Side-chain replacements in a nanobody against a bacterial bis(5'-nucleosyl)-tetraphosphatase

The target was a bacterial bis(5'-nucleosyl)-tetraphosphatase (symmetrical).

Target sequence: MLYKDIYSFTPTGKIENDIKAFLLKYNKEVTYKHSIRVANEARKIAVKYHVNEEKAAIAGYLHDISAIFPNEDRIVVAEQFGIEILQEEREFPMIIHQKLSKVIAKEIFKVDDEEILNAICCHTTLRKHATKMDLVLFVADKIEWDQNGAPPYLAEVKKGLEKSLEHAAFAYISYLWDRKDKLKVLHPWLEESYWQLKEIVE

Starting nanobody (VHH), numbered sequentially along the chain: EVQLLESGGGEVQPGGSLRLSCAASGFTLSKYNTHWYRQAPGKQREWVSTIFKRGTTFYAESVKGRFTISRDNAKNTLYLQMSSLRAEDTAVYYCAREDEDDPWLLVWGQGTLVTVKP

Predicted complex (target, then binder):
């Protein structure tokens, strides 16, 4: 089993310190800093929309915890965990990190809360019938992205967030939808989310 | 300016071989994951193969064992070696690179036509 040494990690229960120790062991300092920013943003959004702020922060801290796996290893690692891999995910293995992060959050960090785990599992693509927690984490992650400069969709996402979680999420998904001829893949969870959110916000 | 220029397409008989080339300019090919896609007339664009920046390769089931993706870093060129070609391989072939700003998006070449005669 690749990466079986991850099971030697014992969390202390102080989540910020634990994710730092875990990610820095694999030289993922950028991911650690990103995770802190997303957790802080998720907490703020959760307060605004009356979603549990501590659960939202935990989801933010852990959403990218599988960054320790390079993209080219994610198919093999996911198969070792028994995770179903879609054809779109074989074409674009980056997406698998949302499913892998759920496994690490549950098995290594001992998170048992399904609201948190499900939000992590769809934080890249969203899903249809998304919970408010799913939307909080999804939107926080898109606002506090891990690249240089402002995200090209940021103004529309923030404008949508003044109206609702659904408007914010739809602003991002519409940004991708308008460019679907240039997408690597059209992931079925993202497509289902597009149509469902479109009915809600339009 | 980022550019991807495919070449090497043409007509070929069933069972034949072609090598497609994709000359990259405006970026260093080996710093990105790069891909081949194809689009047959009237069909959606279909993923063919990927080479990761570290050199790992993946293939669609329909081409595995017949096609080989590779790159020449000195020439900044991506290749697709196609063998045992079949009529269903007829398509416009595109190379693609990941977008600099959005990992969901690709930068596409203009394509090169491969026709496998019936």
């Amino acid at each position: 089993m690749l990466y079986k040494d991850i099971y030697s990690f014992t969390p202390t229960g102080k989540i910020e310190n634990d994710i730092k120790a875990f990610l820095l062991k694999y030289n993922k300092e950028v991911t650690y800093k990103h995770s802190i920013r997303v957790a802080n943003e998720a907490r703020k959004i959760a307060v605004k929309y009356h979603v549990n702020e501590e659960k939202a922060a935990i989801a933010g801290y852990l959403h990218d915890i599988s960054a320790i796996f390079p993209n080219e290893d994610r198919i093999v690692v996911a198969e070792q965990f028994g995770i179903e891999i879609l054809q779109e995910e074989r074409e674009f293995p980056m997406i698998i990190h949302q499913k892998l992060s759920k496994v690490i959050a549950k098995e290594i960090f001992k998170v048992d809360d399904e609201e948190i785990l499900n939000a992590i599992c769809c934080h890249t693509t969203l899903r249809k019938h998304a919970t408010k927690m799913d939307l909080v984490l999804f939107v926080a992650d898109k606002i506090e992205w891990d690249q240089n400069g402002a995200p090209p969709y940021l103004a529309e996402v923030k404008k949508g967030l003044e109206k609702s979680l659904e408007h914010a999420a739809f602003a991002y998904i519409s940004y991708l939808w308008d460019r679907k001829d240039k997408l690597k893949v059209l992931h079925p969870w993202l497509e289902e989310s597009y149509w469902q959110l479109k009915e809600i916000v339009e | 300016e980022v550019q991807l220029l495919e070449s090497g397409g043409g007509e070929v008989q069933p069972g034949g071989s072609l090598r497609l080339s994709c000359a990259a300019s405006g970026f260093t090919l080996s710093k990105y994951n790069t891909h081949w896609y194809r689009q047959a007339p009237g069909k959606q664009r279909e993923w063919v193969s990927t080479i990761f920046k570290r050199g790992t390769t993946f293939y669609a089931e329909s081409v595995k064992g017949r096609f080989t993706i590779s790159r020449d870093n000195a020439k900044n060129t991506l290749y697709l070696q196609m063998s045992s070609l079949r009529a269903e391989d007829t398509a416009v072939y595109y190379c693609a690179r990941e977008d600099e700003d959005d990992p969901w998006l690709l930068v596409w070449g203009q394509g090169t036509l491969v026709t496998v005669k019936p």

All structures and effects on binding described here were computed, and none was measured.

(1) The first variant combined two replacements in the binder's CDR3, Asp102 to Tyr and Leu105 to Asp, and came out far behind the starting design in the prediction. Leu105 had rested against target Lys182 and Leu183, while Asp102 had only grazed target Tyr175 and Leu176. The variant could not be placed reliably on the target. A carboxylate may have been a poor substitute for leucine's nonpolar surface, but the effects of the two replacements could not be separated. The starting sequence remained the working design.

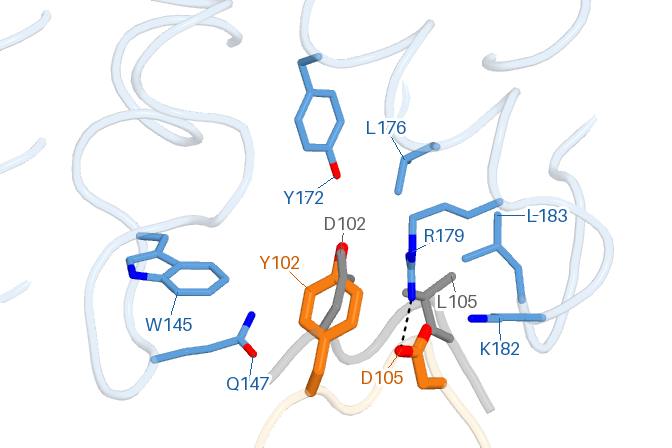
Binder Leu105 to Asp and Asp102 to Tyr, with old side chains in gray, new ones in orange and target residues, including Leu176, Lys182 and Leu183, in blue. These views use one predicted model apiece and draw its polar contacts as dashes; the text follows the consensus of the predictions, so the two can differ.

(2) Changing Phe52 to Asn in CDR2 was predicted to impair binding. The phenyl ring had packed against target Asn71, Glu72 and Pro93, whereas asparagine found no lasting partner. Binder Thr56 also lost touch with target Glu72, and binder Pro103 with target Met94. The small amide probably could not cover the same surface, and Phe52 was retained.

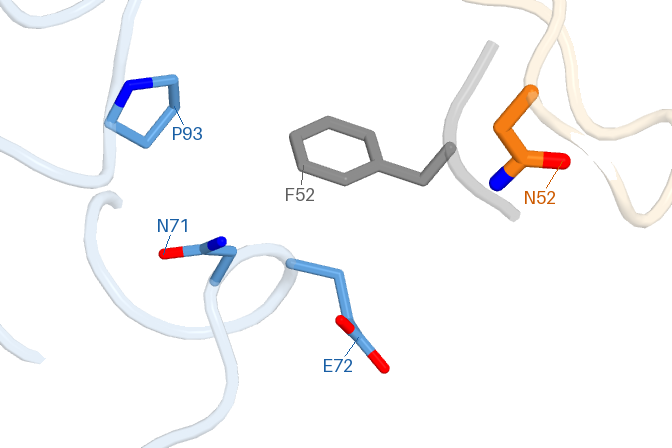
Binder Phe52 to Asn, shown with target Asn71, Glu72 and Pro93.

(3) With Asp102 to Met in CDR3, predicted affinity increased. Where aspartate had scarcely reached the target, methionine packed against its Pro152, Tyr153 and Tyr175. A flexible, uncharged side chain plausibly suited these rings better than a short, strongly hydrated one. Elsewhere, binder Trp108 gained a hydrogen bond to the backbone of target Asp181, and binder Pro103 lost its contact with target Met94. This variant became the working design.

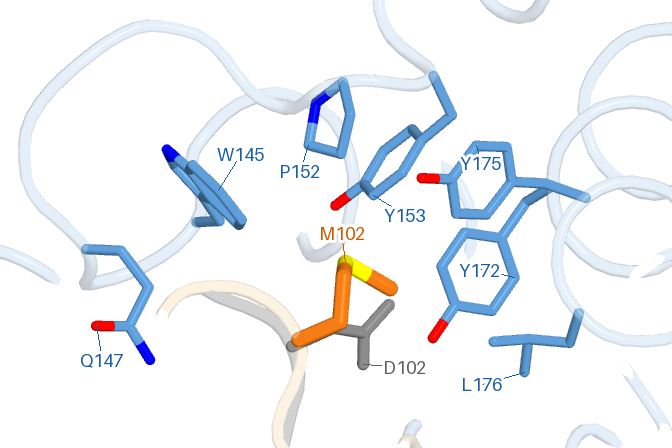
Binder Asp102 to Met, with target residues including Pro152, Tyr153 and Tyr175.

(4) A variant pairing Phe58 to Tyr in CDR2 with Met102 to Asn in CDR3 underperformed the working design in silico and was set aside. Tyr58 preserved the packing against target Glu72 and Ile75 and added a hydrogen bond to the Glu72 backbone. Asn102, however, gave up methionine's packing and merely brushed target Tyr175. Binder Trp104 also lost contact with target Thr125 and His187, and binder Arg45 lost its hydrogen bond to the backbone of target Asp181. The loss at position 102 seemed the likelier cause, although it was not isolated.

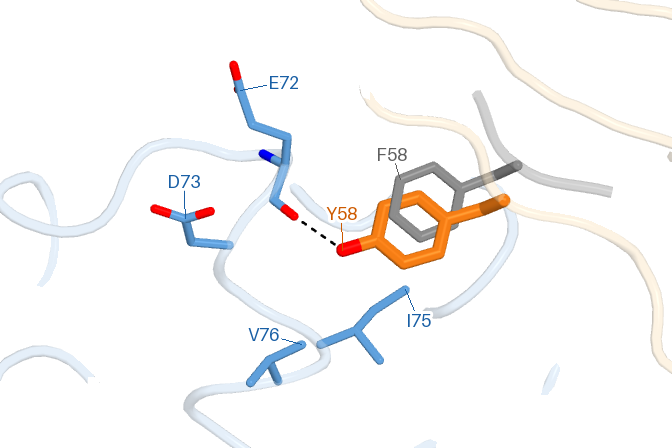
Binder Phe58 to Tyr beside target Glu72, Asp73, Ile75 and Val76.

(5) Leu106 to Asp, in CDR3, was predicted to impair binding severely. Leucine had lain against target Lys184 while its backbone was hydrogen-bonded to that of target Lys182. With aspartate, no dependable binding arrangement emerged. An acid might appear well matched to nearby lysines, but their long hydrocarbon stems also offer nonpolar surface, which leucine was probably using. Leu106 stayed in the working design.

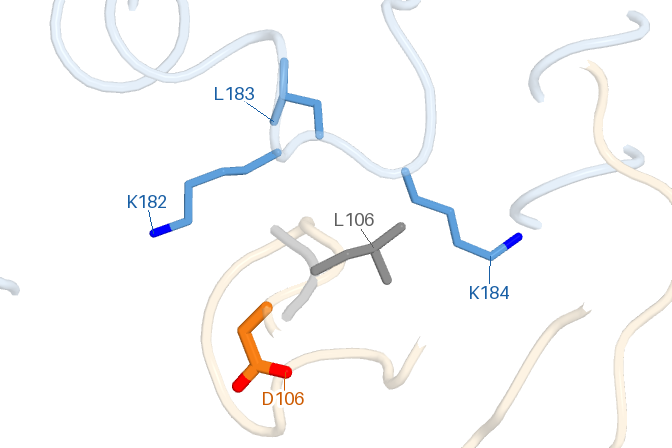
Binder Leu106 to Asp, shown with target Lys182, Leu183 and Lys184.

(6) The CDR2 replacement Thr56 to Ile came out behind in the prediction and was not kept. Both side chains packed against target Glu72, so the contacts did not explain the difference.

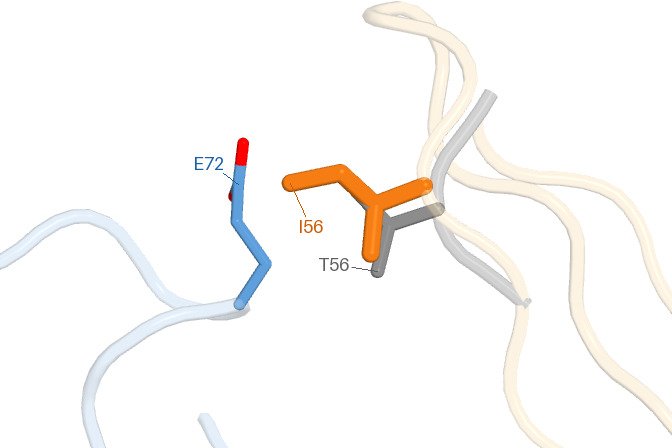
Binder Thr56 to Ile next to target Glu72.

(7) Phe52 to Tyr in CDR2, together with Trp104 to Glu in CDR3, left predicted affinity about the same. Tyr52 kept contact with target Asn71 and Glu72 but not Pro93. Trp104 had occupied a largely nonpolar pocket formed by target Phe92, Ile95, Thr124, Thr125, Leu176, Leu183, His187 and Leu190, of which glutamate reached only Phe92. The main-chain hydrogen bond to target Lys184 survived and may have helped hold the loop, but the contacts did not account for so much packing being lost at no evident cost. The working design was unchanged.

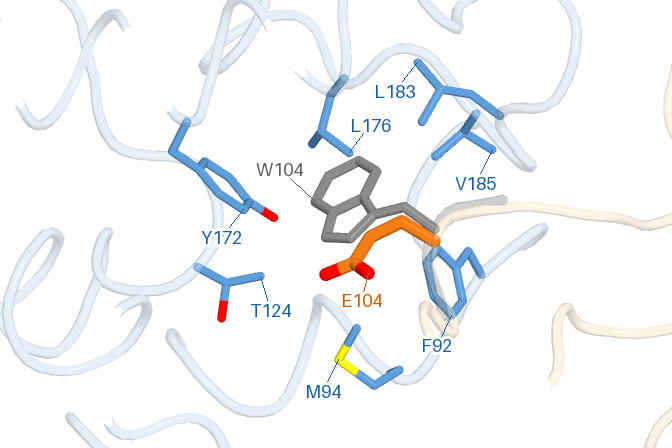
Binder Trp104 to Glu among target residues including Phe92, Thr124, Leu176 and Leu183.

(8) The variant carrying Asn33 to Pro in CDR1 outperformed the working design in silico. Neither residue made a persistent contact with the target, leaving no direct explanation at the interface. Proline restricts backbone rotation and might have steadied the loop in a useful shape. Pro33 was carried forward alongside Met102.

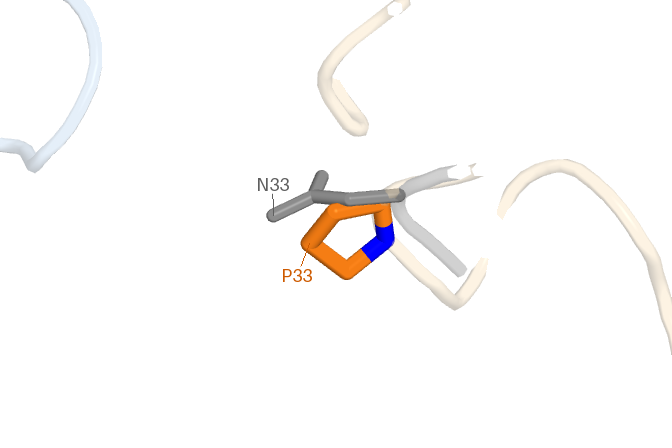
Binder Asn33 to Pro, with no target residue near enough to be drawn.

(9) When Leu106 to Asp was introduced into the design containing Pro33, predicted affinity decreased sharply. Aspartate kept neither the backbone bond to target Lys182 nor the packing against target Lys184. The disturbance extended along CDR3, as binder Pro103 lost its backbone hydrogen bond to target Lys184 and binder Met102 left target Tyr153 and Tyr175. New contacts from binder His35, Asp101 and Pro103 to target Lys184, Gln147 and Phe92, respectively, evidently did not compensate. The variant was dropped.

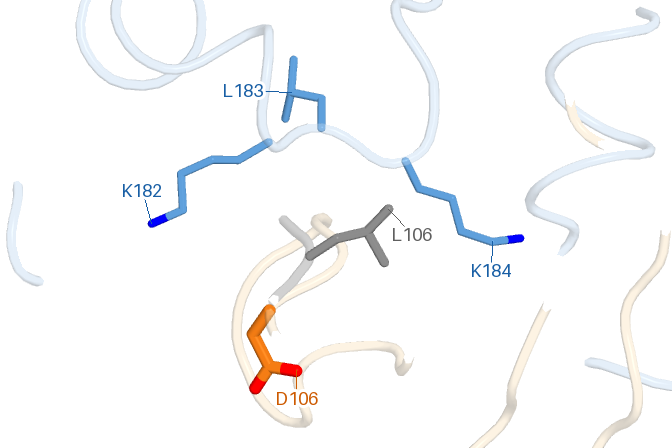
Binder Leu106 to Asp alongside the target segment from Lys182 to Lys184.

(10) Phe58 to His in CDR2 and Met102 to Asn in CDR3 were together predicted to impair binding. His58 touched target Glu72 and hydrogen-bonded to its backbone, but lacked phenylalanine's contacts with target Ile75 and Pro93. Asn102 only skimmed target Tyr175 and Leu176, and binder Trp104 lost contact with target His187. As in variant 4, an added hydrogen bond apparently failed to offset reduced nonpolar packing. Neither replacement could be blamed alone, and neither was kept.

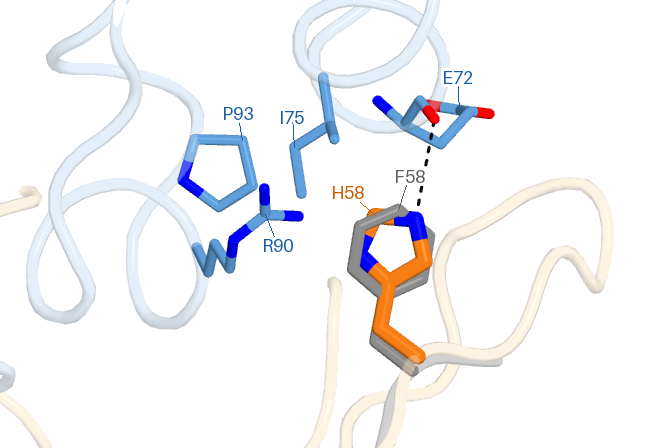
Binder Phe58 to His, shown with target Glu72, Ile75, Arg90 and Pro93.

(11) Two CDR3 replacements, Glu98 to Asp and Asp101 to Arg, came out ahead in the prediction. The shorter Asp98 no longer packed against target Lys184 but preserved the salt bridge to it. Asp101 had made only glancing contact with target Trp145 and Gln147. Arg101 lay against that tryptophan, bonded through its own backbone to target Gln147, and donated hydrogen bonds to the backbone of target Asn148 and Ala150. Arginine's reach and its guanidinium group probably suited this loop, although the gain could be assigned only to the pair. Both replacements entered the working design.

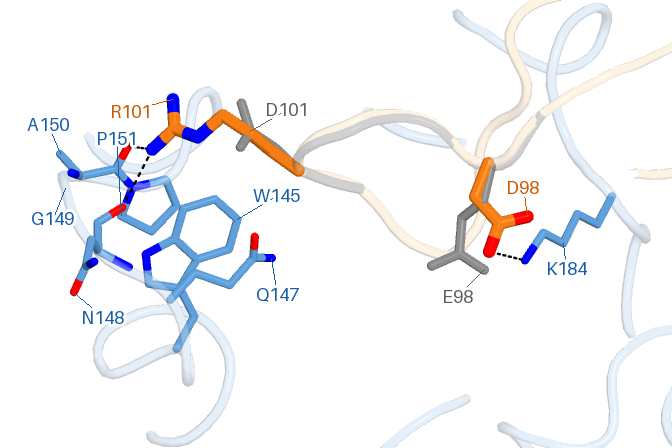
Binder Asp101 to Arg and Glu98 to Asp, with target residues including Trp145, Gln147, Asn148, Ala150 and Lys184.

(12) On its own, Phe52 to Tyr finished roughly level with the working design in the prediction. Tyrosine still packed against target Glu72, although both it and binder Phe58 were out of contact with target Pro93. Set beside the asparagine variant, this suggested that an aromatic ring at position 52 mattered more than the proline contact itself. Phe52 was retained.

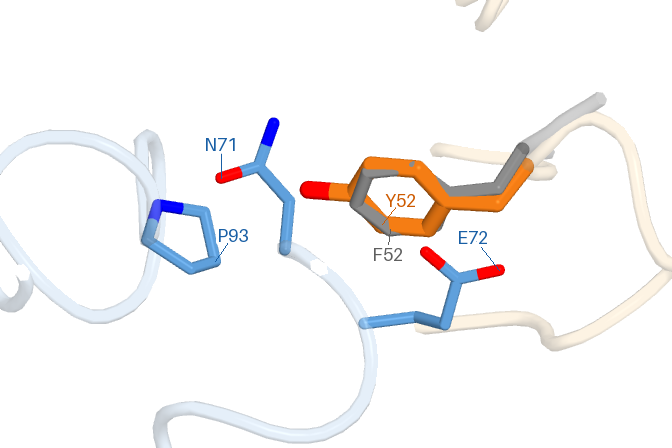
Binder Phe52 to Tyr beside target Asn71, Glu72 and Pro93.

(13) Combining Asp98 to Tyr with Trp104 to Tyr in CDR3 produced a large decrease in predicted affinity, and the variant was discarded. No trustworthy model of the complex was obtained. The first replacement removed the charge paired with target Lys184, and the second put a smaller, phenolic ring in place of the pocket-filling indole. Because glutamate had been tolerated at position 104 in variant 7, lost charge or added bulk at position 98 was a plausible cause, but a poor fit of Tyr104 could not be excluded.

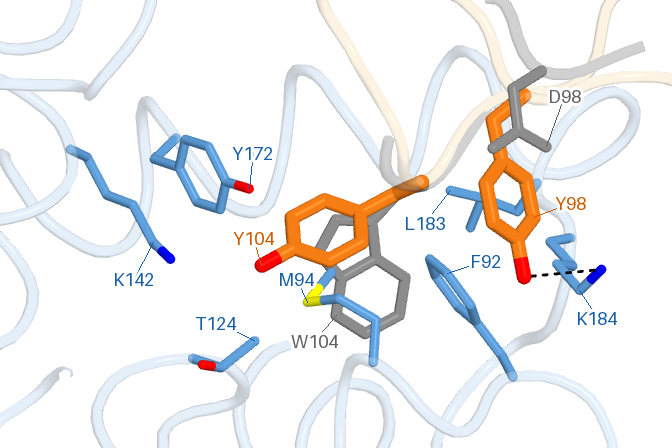
Binder Trp104 to Tyr and Asp98 to Tyr, with target residues including Phe92, Tyr172, Leu183 and Lys184.

(14) The variant with Leu105 to Gln and Leu106 to Asp in CDR3 underperformed in silico by a wide margin. Leu105 had packed against target Arg179, Lys182 and Leu183. The nanobody now sat differently, with Gln105 against target Lys184 and Asp106 lacking a stable partner. Binder Phe58 parted from target Glu72 and Pro93, and binder Arg101 from target Trp145, although binder Thr56, Glu100 and Met102 formed new hydrogen bonds. Making both leucines polar appeared to dislodge the loop, and the working design kept them.

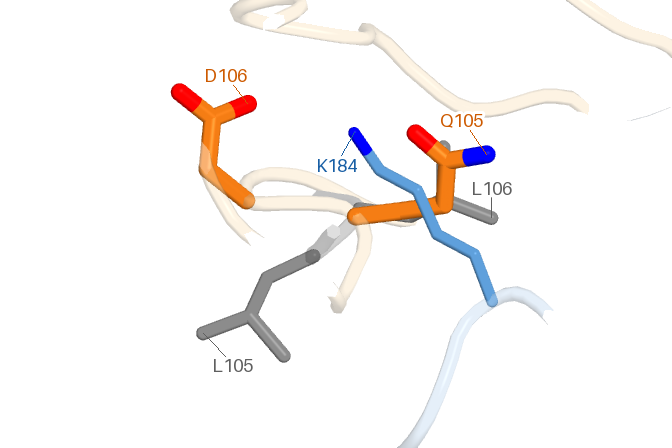
Binder Leu105 to Gln and Leu106 to Asp near target Lys184, with the old binder superimposed on the new pose.

(15) Leu106 to Asp alone, now in the design containing Asp98 and Arg101, came out far behind in the prediction. Position 106 lost its hold on target Lys182 and Lys184, and the nanobody again shifted. Binder Arg101 lost its contacts with target Trp145 and Ala150, and binder Phe58 with target Pro93, while binder His35, Thr56 and Glu100 gained interactions with target Phe92, Glu72 and Asn71, respectively. Asp106 was thus sufficient for a large predicted loss without any change at position 105, and it was not adopted.

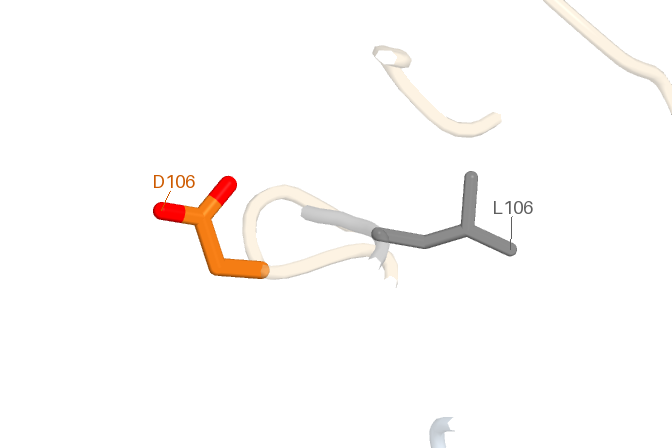
Binder Leu106 to Asp, with the old binder superimposed on the new pose and no target residue close enough to be drawn.

(16) Thr56 to Val in CDR2, with Arg101 to His in CDR3, made no appreciable difference to predicted binding. Valine, close to threonine in size, maintained the contact with target Glu72. His101 kept the packing against target Trp145 and the backbone hydrogen bond to target Gln147, and exchanged the bonds to target Asn148 and Ala150 for a side-chain bond to Gln147. This suggested that the target loop could accept different side chains able both to pack and to hydrogen-bond. The working design was left as it was.

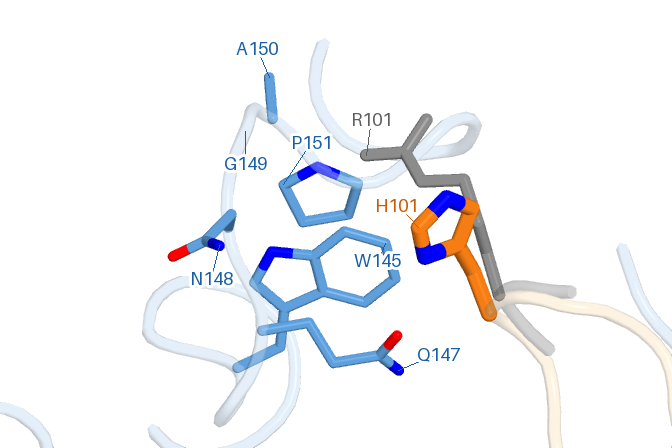
Binder Arg101 to His, with target residues including Trp145, Gln147, Asn148 and Ala150.

The best design overall was variant 11, which carried Asn33 to Pro, Glu98 to Asp, Asp101 to Arg and Asp102 to Met. It came out far ahead of the starting design in the prediction, and its interface was modelled with confidence.

Final sequence: EVQLLESGGGEVQPGGSLRLSCAASGFTLSKYPTHWYRQAPGKQREWVSTIFKRGTTFYAESVKGRFTISRDNAKNTLYLQMSSLRAEDTAVYYCARDDERMPWLLVWGQGTLVTVKP

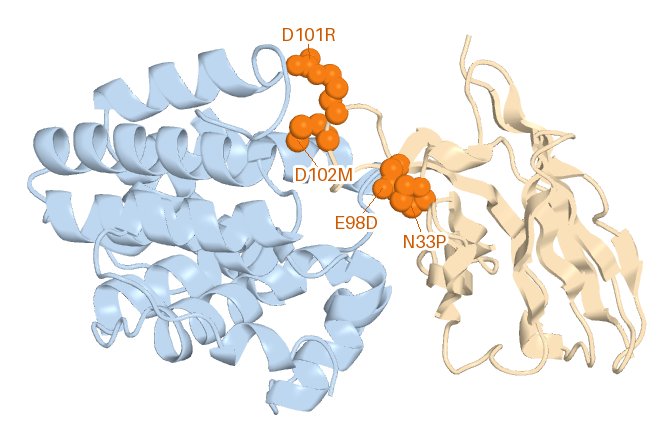
The whole final complex, with the target in pale blue, the binder in pale orange and the side chains that differ from the start as orange spheres.

Taken together, the predictions favored a binder whose CDR3 lay along target Lys182 to Lys184, held by backbone hydrogen bonds from binder Pro103, Trp104 and Leu106. The best design had leucines at positions 105 and 106, with the clearer evidence for 106, and an acid at 98 paired with target Lys184. Methionine was favored at 102, facing target Pro152, Tyr153 and Tyr175. Arginine or histidine served at 101 against target Trp145, though each was tested only with a second replacement. Binder Trp104 filled a broad pocket, yet variant 7 left the need for its ring unproven.

Outside CDR3, the predictions favored an aromatic ring at binder position 52 against target Glu72, and proline at 33 despite its lack of steady contact. Binder Phe58 covered target Ile75 and Pro93, and threonine or probably valine suited position 56. The replacements to avoid were aspartate at 106 above all, asparagine at 52, isoleucine at 56 and short polar residues at 102. Polar residues at 105 and tyrosine at 98, 102 or 104 were suspect, having appeared only in pairs that fared very poorly. Across the series, new hydrogen bonds did not restore predicted affinity in variants that had lost the nonpolar packing at position 102 or 106.